# Reshaping a nanobody against an ArnR1-like protein

The target is the ArnR1-like winged helix-turn-helix domain-containing protein from Candidatus Marsarchaeota group 2.

Target sequence: MERQRFDFLNLSVRGLVVLLMTKKKGYICTQDVRKLYSLHKRSKRSAGFLVNMVENGHLKRVARDRYVLTPKAELAIDLLMKRLQLLTQQEIDGKVPQMVTV

Starting nanobody, numbered sequentially: QVQLQESGGGLVQAGGSLRLSCAASGTISNIFGEGWYRQAPGKEREFVATIILYVFENYADSVKGRFTISRDNAKNTVYLQMNSLKPEDTAVYYCAVLLMGPGARAYWGQGTQVTVSS

Folding the sequences together gives this model.
Amino acid sequence: MERQRFDFLNLSVRGLVVLLMTKKKGYICTQDVRKLYSLHKRSKRSAGFLVNMVENGHLKRVARDRYVLTPKAELAIDLLMKRLQLLTQQEIDGKVPQMVTV
Amino acid sequence: QVQLQESGGGLVQAGGSLRLSCAASGTISNIFGEGWYRQAPGKEREFVATIILYVFENYADSVKGRFTISRDNAKNTVYLQMNSLKPEDTAVYYCAVLLMGPGARAYWGQGTQVTVSS
């Protein structure tokens, strides 16, 4: 049940954070990723990360170092937000307030 | 053990403001999101606002522009700043934390009463 809500994105947690930041900002660049994950300013890992998200259909490159959400990613985020807004209606019966056991 | 504790509720006149706080006692890992929900007498609990993965704020249409969710990462505390309050905002407000992982788990606070008089 839980995994089905995230299967829309088929993404790591880091990938989801990048998509959400892109949705919030309207675009994303390598500097944003480096700041988000505290990467060295010359790290090439941020560019590789964004290229991989383009290859997987989550981002579209629209200019040098500028990436926007694909329509697929926009829809997936919108559906995620809708599910979270309905959480109390769908999951309350199975999930009551409880303490975390560490 | 981890518990959520809301505070900041009370009685306020229409047009006024309140700031709700939600503090976690203990350590919570793998947080997907934190949020505020509310329940008025005779109604189902409804969504107010969430902040997802510390970066994305989402609001119910009825509160957009008036309410702001925020987080103090150092204090592990989530806030709901409520401005331009209306009698329709009267409800018990609950803090929630949604965890990542198998079998989505939510933690709910005990609630704090907000009453907005005309």

Every structure and binding outcome here is computed, not measured.

## Trial 1: Leu53Gln, Gly101Leu, Tyr107Phe

What do Leu53Gln in CDR2 and Gly101Leu and Tyr107Phe in CDR3 do? Predicted binding is essentially unchanged, so the starting design remains the parent, the best so far. Leu53 packs against target Leu16, Val17 and Leu20, whereas polar glutamine keeps only Val17. Leu101 gains target Phe6 and Pro97, and Phe107 adds Val96 and Pro97, perhaps offsetting that loss.

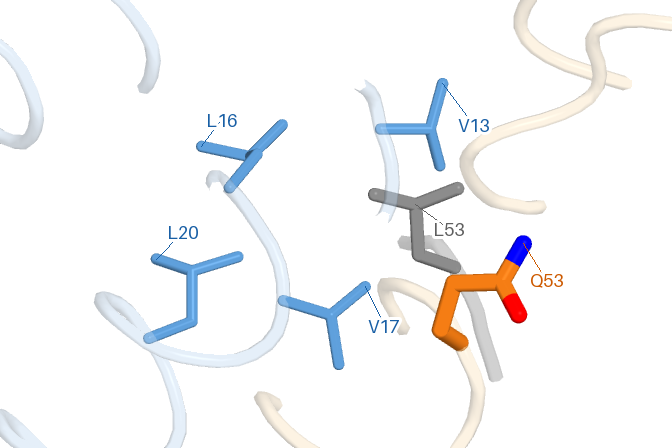
Leu53Gln, old side chain gray and new orange, with target Val13, Leu16, Val17 and Leu20 in blue. Throughout, dashed lines are the polar contacts of just the one model drawn; only those that persist from model to model count as bonds in the text.

## Trial 2: Phe56Trp, Gly101Phe

How do the enlargements Phe56Trp and Gly101Phe fare? The calculation strongly disfavors them and finds no reliable pose. In CDR2, Phe56 lies against target Leu20, Lys23, Lys24 and Met81. Tryptophan may fit poorly there, though Phe101 could also be responsible.

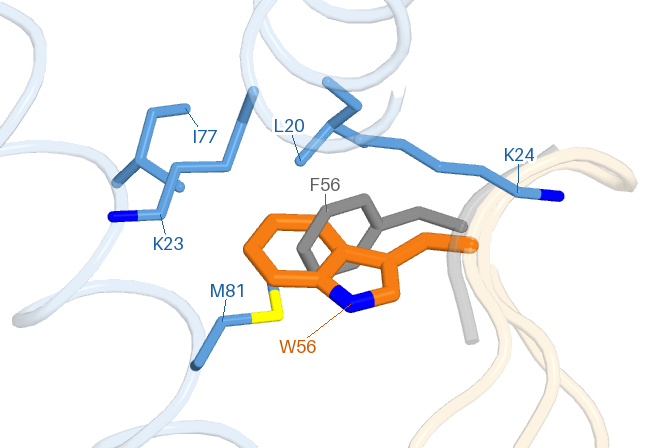
Phe56Trp beside target Leu20, Lys23, Lys24 and Met81.

## Trial 3: Tyr54Lys, Phe56Tyr

What about Tyr54Lys with Phe56Tyr? Predicted binding is improved, and this becomes the parent. Tyr56 keeps phenylalanine's four partners, while position 54 has no stable contact before or after. The pose shifts, bringing binder Val55 onto target Leu20. A ring tipped with a hydroxyl may suit the nearby target lysines, but neither mutation is tested alone.

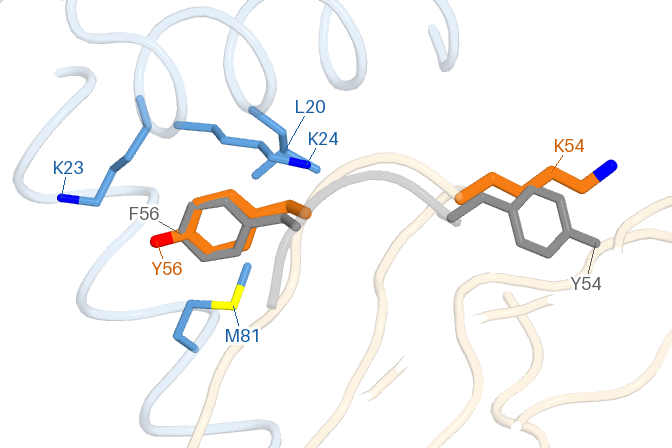
Phe56Tyr and Tyr54Lys with target Leu20, Lys23, Lys24 and Met81.

## Trial 4: Phe32Val, Leu53Ile

Do Phe32Val and Leu53Ile make a difference? Predicted binding is greatly reduced. In CDR1, Phe32 spans target Phe6, Leu80 and Leu84, but valine reaches only Phe6. Ile53 retains target Leu16 and Val17, so lost packing at 32 is the likelier cause.

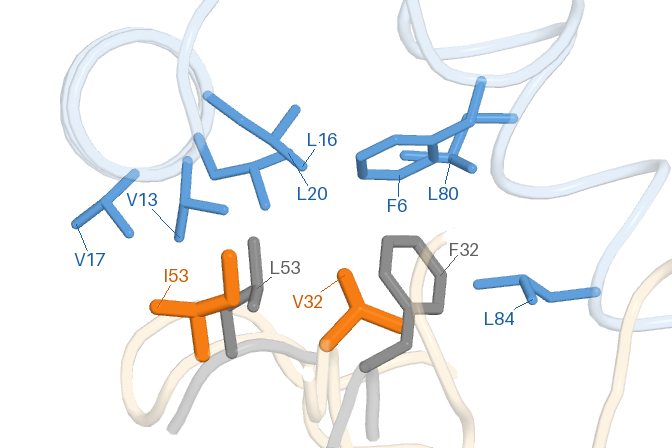
Leu53Ile and Phe32Val with target Phe6, Leu16, Val17, Leu80 and Leu84.

## Trial 5: Asn30Gly, Val55Ile, Tyr56Asn, Glu57Arg

What follows from Asn30Gly, Val55Ile, Tyr56Asn and Glu57Arg? They are strongly disfavored, leaving no trustworthy pose. In the parent, target Lys24 forms a salt bridge with binder Glu57 and a hydrogen bond with Val55's backbone. Arginine may repel that lysine, and asparagine removes the neighboring ring.

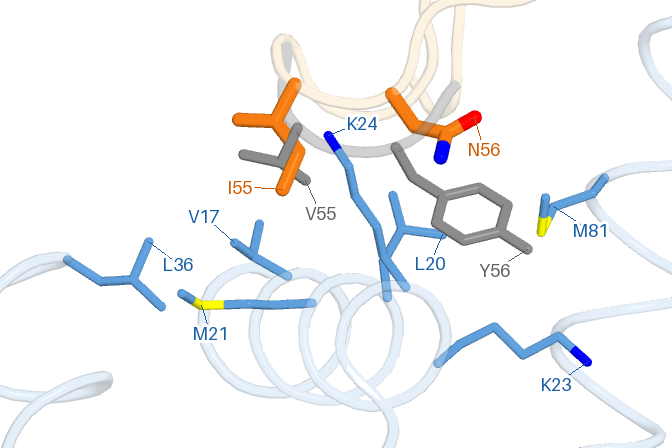
Val55Ile and Tyr56Asn with target Val17, Leu20, Met21 and Lys24.

## Trial 6: Phe32Leu, Val55Asp

How does the design take Phe32Leu and Val55Asp? Predicted binding is reduced. Leu32 holds only target Leu84. Asp55 gives up valine's packing on target Val17, Leu20 and Met21 and pairs with Lys24, while binder Glu57 loses its salt bridge. Hydrophobic contact is apparently spent merely to relocate a charge pair.

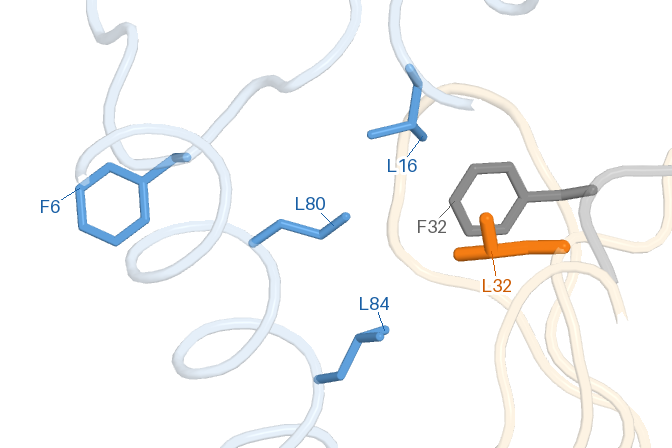
Phe32Leu beside target Phe6, Leu16, Leu80 and Leu84.

## Trial 7: Met100Leu, Pro102Arg

What changes with Met100Leu and Pro102Arg in CDR3? Predicted binding is about the same, and the parent stays. Position 100 trades target Val13 for Phe6 and Leu80, plausibly an even hydrophobic exchange. Neither proline nor arginine at 102 makes a lasting contact.

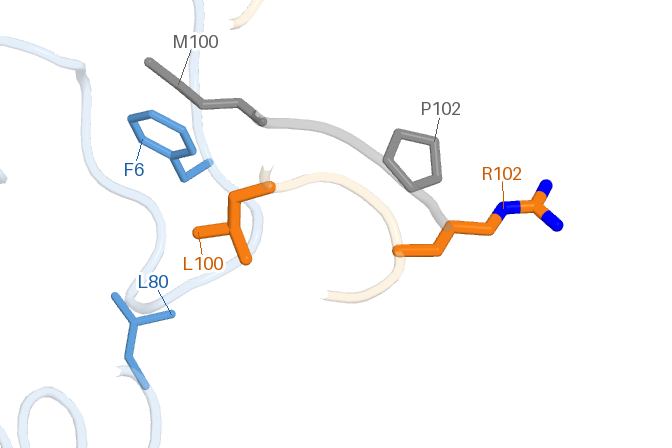
Met100Leu and Pro102Arg, old binder overlaid on the new pose, with target Phe6 and Leu80.

## Trial 8: Tyr56Trp, Asn58Tyr, Leu98Ile, Met100Leu

Where do Tyr56Trp, Asn58Tyr, Leu98Ile and Met100Leu lead? The calculation disfavors them. Positions 56, 58 and 100 keep their partners, Ile98 gains target Leu87, and binder Val55 loses target Met21. These contacts do not clearly explain the decline.

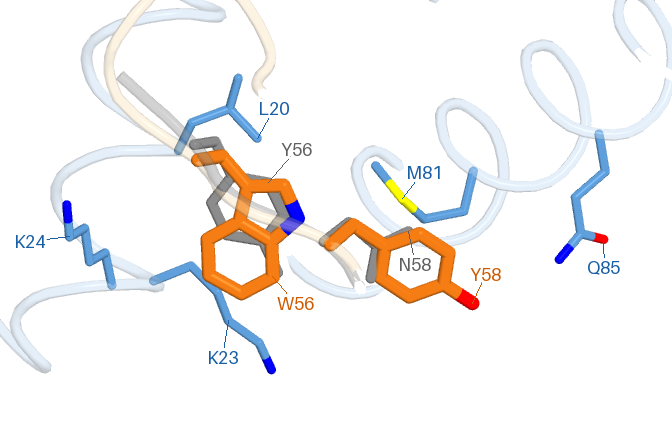
Tyr56Trp and Asn58Tyr with target Leu20, Lys23, Lys24 and Met81.

## Trial 9: Leu53Gly, Leu98Arg, Gly101Leu

And Leu53Gly with Leu98Arg and Gly101Leu? Predicted binding is sharply reduced, with no dependable pose. Glycine removes the side chain that covers target Leu16 and Val17, and Arg98 may bring charge too near a hydrophobic surface.

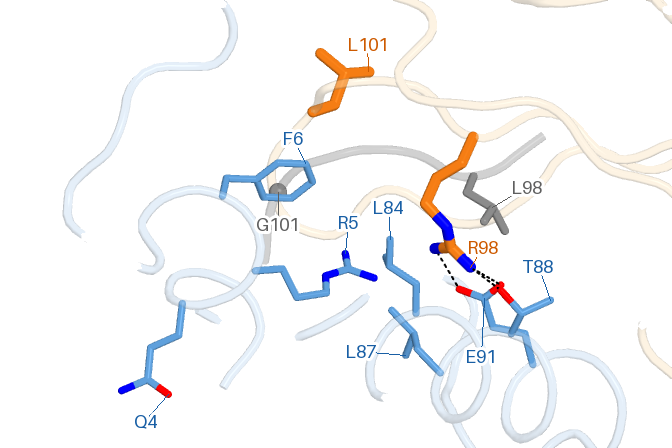
Leu98Arg and Gly101Leu with target Phe6, Leu84, Leu87 and Thr88.

## Trial 10: Ile52Phe, Met100Gly, Ala104Arg

Do Ile52Phe, Met100Gly and Ala104Arg help or hurt? Predicted binding is reduced. In CDR2, Phe52 adds target Leu80 to Leu20, Met81 and Leu84. However, Gly100 loses target Val13, and Arg104 replaces packing on target Met99 with glancing contacts. The CDR3 losses may outweigh the gain.

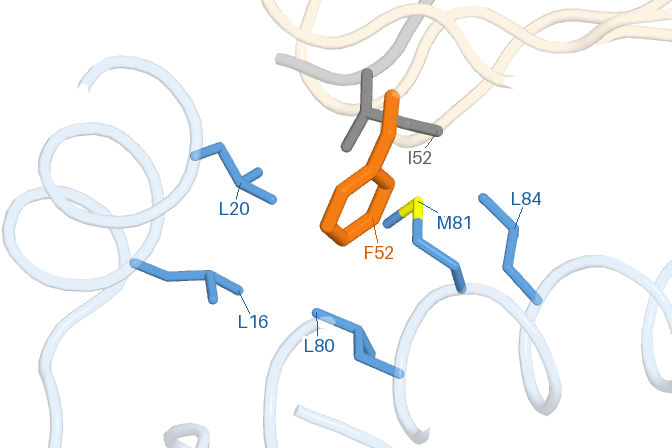
Ile52Phe beside target Leu20, Leu80, Met81 and Leu84.

## Trial 11: Asn30Gln, Tyr56Glu, Met100Ile, Gly103Tyr

What comes of Asn30Gln, Tyr56Glu, Met100Ile and Gly103Tyr? The set is disfavored by the calculation. Glu56 only grazes target Lys24 and Met81, suggesting that a complementary charge cannot replace the ring's packing. Ile100 also moves from target Val13 to Leu16, while positions 30 and 103 remain peripheral.

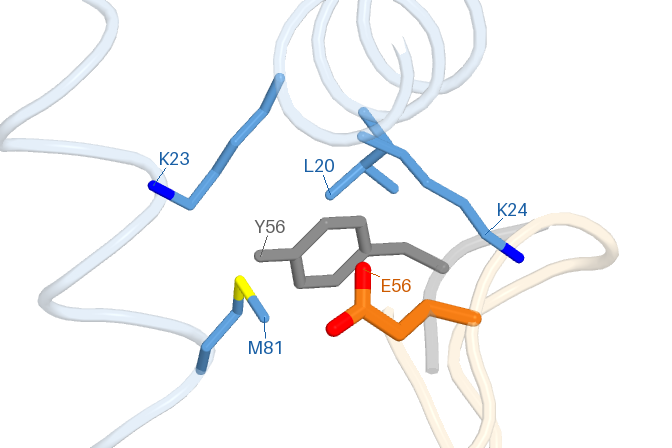
Tyr56Glu beside target Leu20, Lys23, Lys24 and Met81.

## Trial 12: Phe32Ala, Leu53Phe, Asn58Glu

How are Phe32Ala, Leu53Phe and Asn58Glu received? Predicted binding is greatly reduced, and the binder cannot be placed reliably. Alanine probably cannot bridge target Phe6, Leu80 and Leu84, though the other two mutations also alter packing residues.

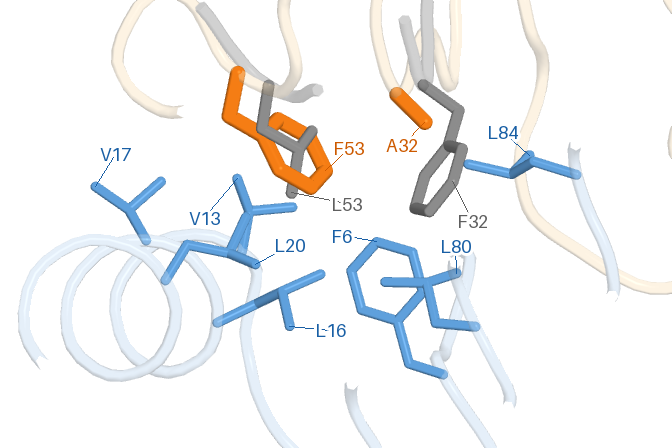
Leu53Phe and Phe32Ala with target Phe6, Leu16, Val17, Leu80 and Leu84.

## Trial 13: Tyr56Arg, Leu98Ile, Gly103Lys

What is the effect of Tyr56Arg, Leu98Ile and Gly103Lys? The calculation strongly disfavors them, and no convincing pose emerges. One possible reason is that Arg56 swaps a packed ring for positive charge beside target Lys23 and Lys24.

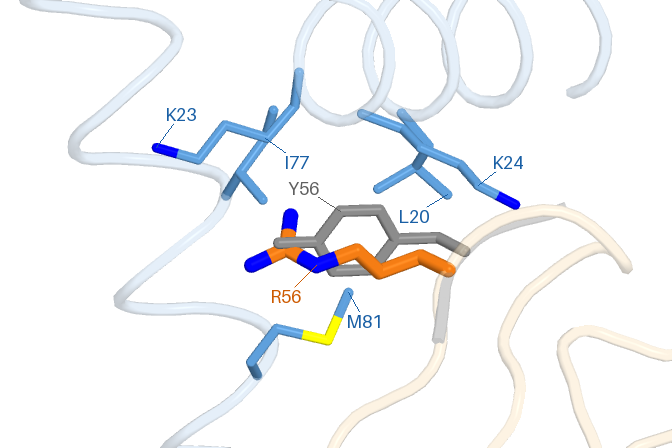
Tyr56Arg beside target Leu20, Lys23, Lys24 and Met81.

## Trial 14: Ile28Thr, Gly33Ser, Pro102Arg

How do Ile28Thr and Gly33Ser in CDR1 fare with Pro102Arg? They are favored by the calculation and form the new parent. Ser33 brushes target Leu84, and binder Leu53 regains target Leu20. Positions 28 and 102 still lack steady partners, so the contacts explain little of the gain.

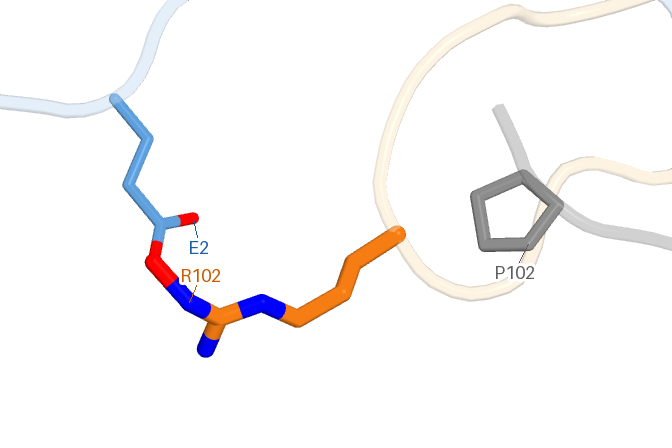
Pro102Arg, old binder overlaid on the new pose, with target Glu2.

## Trial 15: Phe32Ile, Ile52Val, Met100Leu, Gly101Leu

What happens with Phe32Ile, Ile52Val, Met100Leu and Gly101Leu? Predicted binding is improved, and all four are carried forward. Ile32 keeps target Leu84 and exchanges Leu16 and Leu80 for Phe6, while Val52 retains all of isoleucine's partners. Leu100 moves from target Val13 to Phe6, and Leu101 gains target Val102. The smaller side chains may let the binder settle differently as CDR3 adds packing.

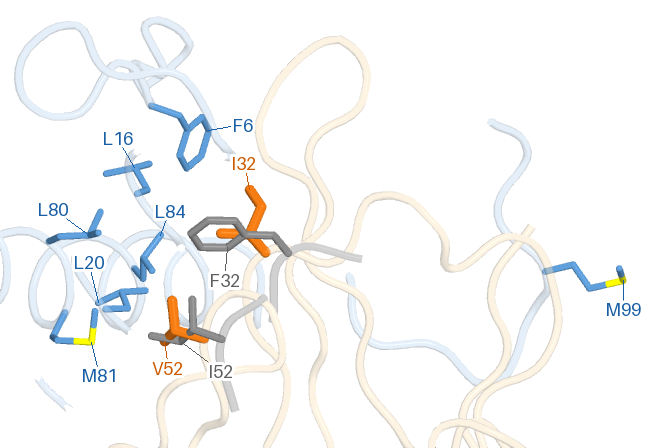
Phe32Ile and Ile52Val with target Phe6, Leu20, Met81 and Leu84.

## Trial 16: Ile32Phe, Leu101Asp, Ala106Val

What if the reversal Ile32Phe joins Leu101Asp and Ala106Val? Predicted binding is reduced. Phe32 recovers target Leu16 and Leu80, but Asp101 loses target Val102, and Val106 trades target Thr88 for Leu87. Replacing a hydrophobic contact with charge at 101 may cost more than the ring returns.

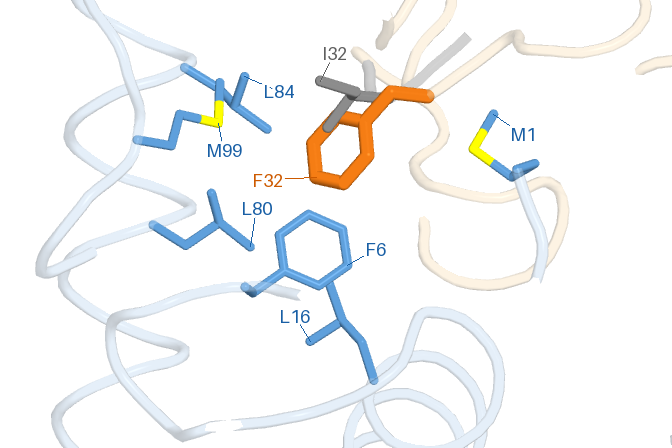
Ile32Phe beside target Phe6, Leu16, Leu80 and Leu84.

## Trial 17: Val52Ile, Tyr56Trp, Leu98Phe

How does the parent respond to Val52Ile, Tyr56Trp and Leu98Phe? They are strongly disfavored by the calculation, with no credible pose. All three enlarge residues already packed against the target, with 52 and 98 sharing target Leu84, so crowding is plausible.

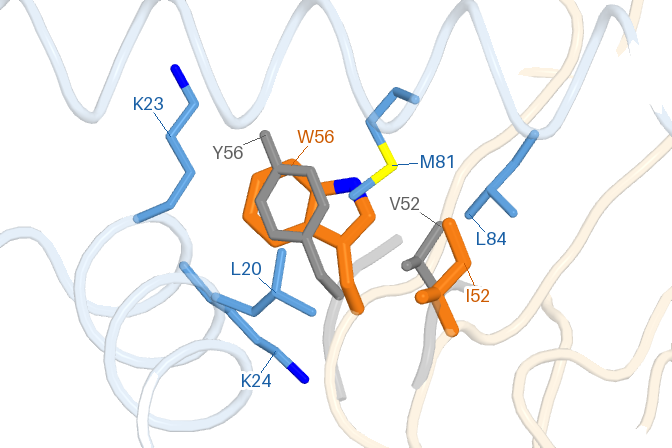
Tyr56Trp and Val52Ile with target Leu20, Lys23, Met81 and Leu84.

## What this target wants

The best design comes from trial 15 and carries Ile28Thr, Phe32Ile, Gly33Ser, Ile52Val, Tyr54Lys, Phe56Tyr, Met100Leu, Gly101Leu and Pro102Arg. Its predicted binding is greatly improved over the start, with moderate confidence in the modelled interface.

Final sequence: QVQLQESGGGLVQAGGSLRLSCAASGTTSNIISEGWYRQAPGKEREFVATIVLKVYENYADSVKGRFTISRDNAKNTVYLQMNSLKPEDTAVYYCAVLLLLRGARAYWGQGTQVTVSS

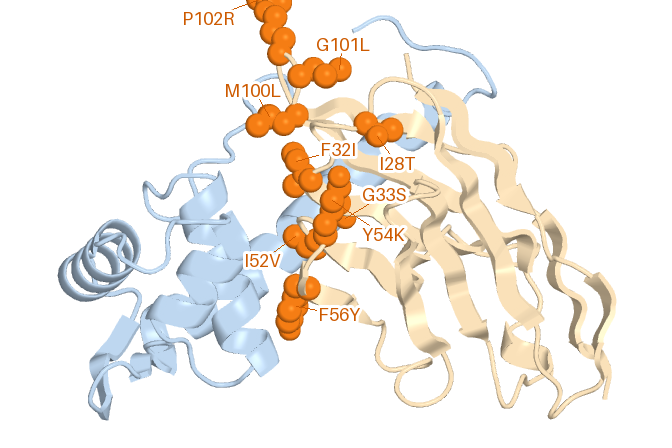
The final complex, target pale blue and binder pale orange, with mutated side chains as orange spheres.

The predictions favor hydrophobic coverage of the target's helices around Val17, Leu20, Met81 and Leu84. CDR2 supplies aliphatic side chains at 52, 53 and 55, a tyrosine ring at 56, and Glu57 to pair with target Lys24. Binder Ile32 and Leu100 cover target Phe6, Leu98 meets target Leu84, and Leu101 reaches target Val102. Framework aromatics Tyr37, Phe47 and Trp108 pack along the target from Gln85 to Ile92.

The predictions disfavor sets containing tryptophan, asparagine or a charged residue at 56; alanine, valine or leucine at 32; aspartate at 55 or 101; or arginine at 57. Every trial combines mutations, so these single-position preferences remain inferences.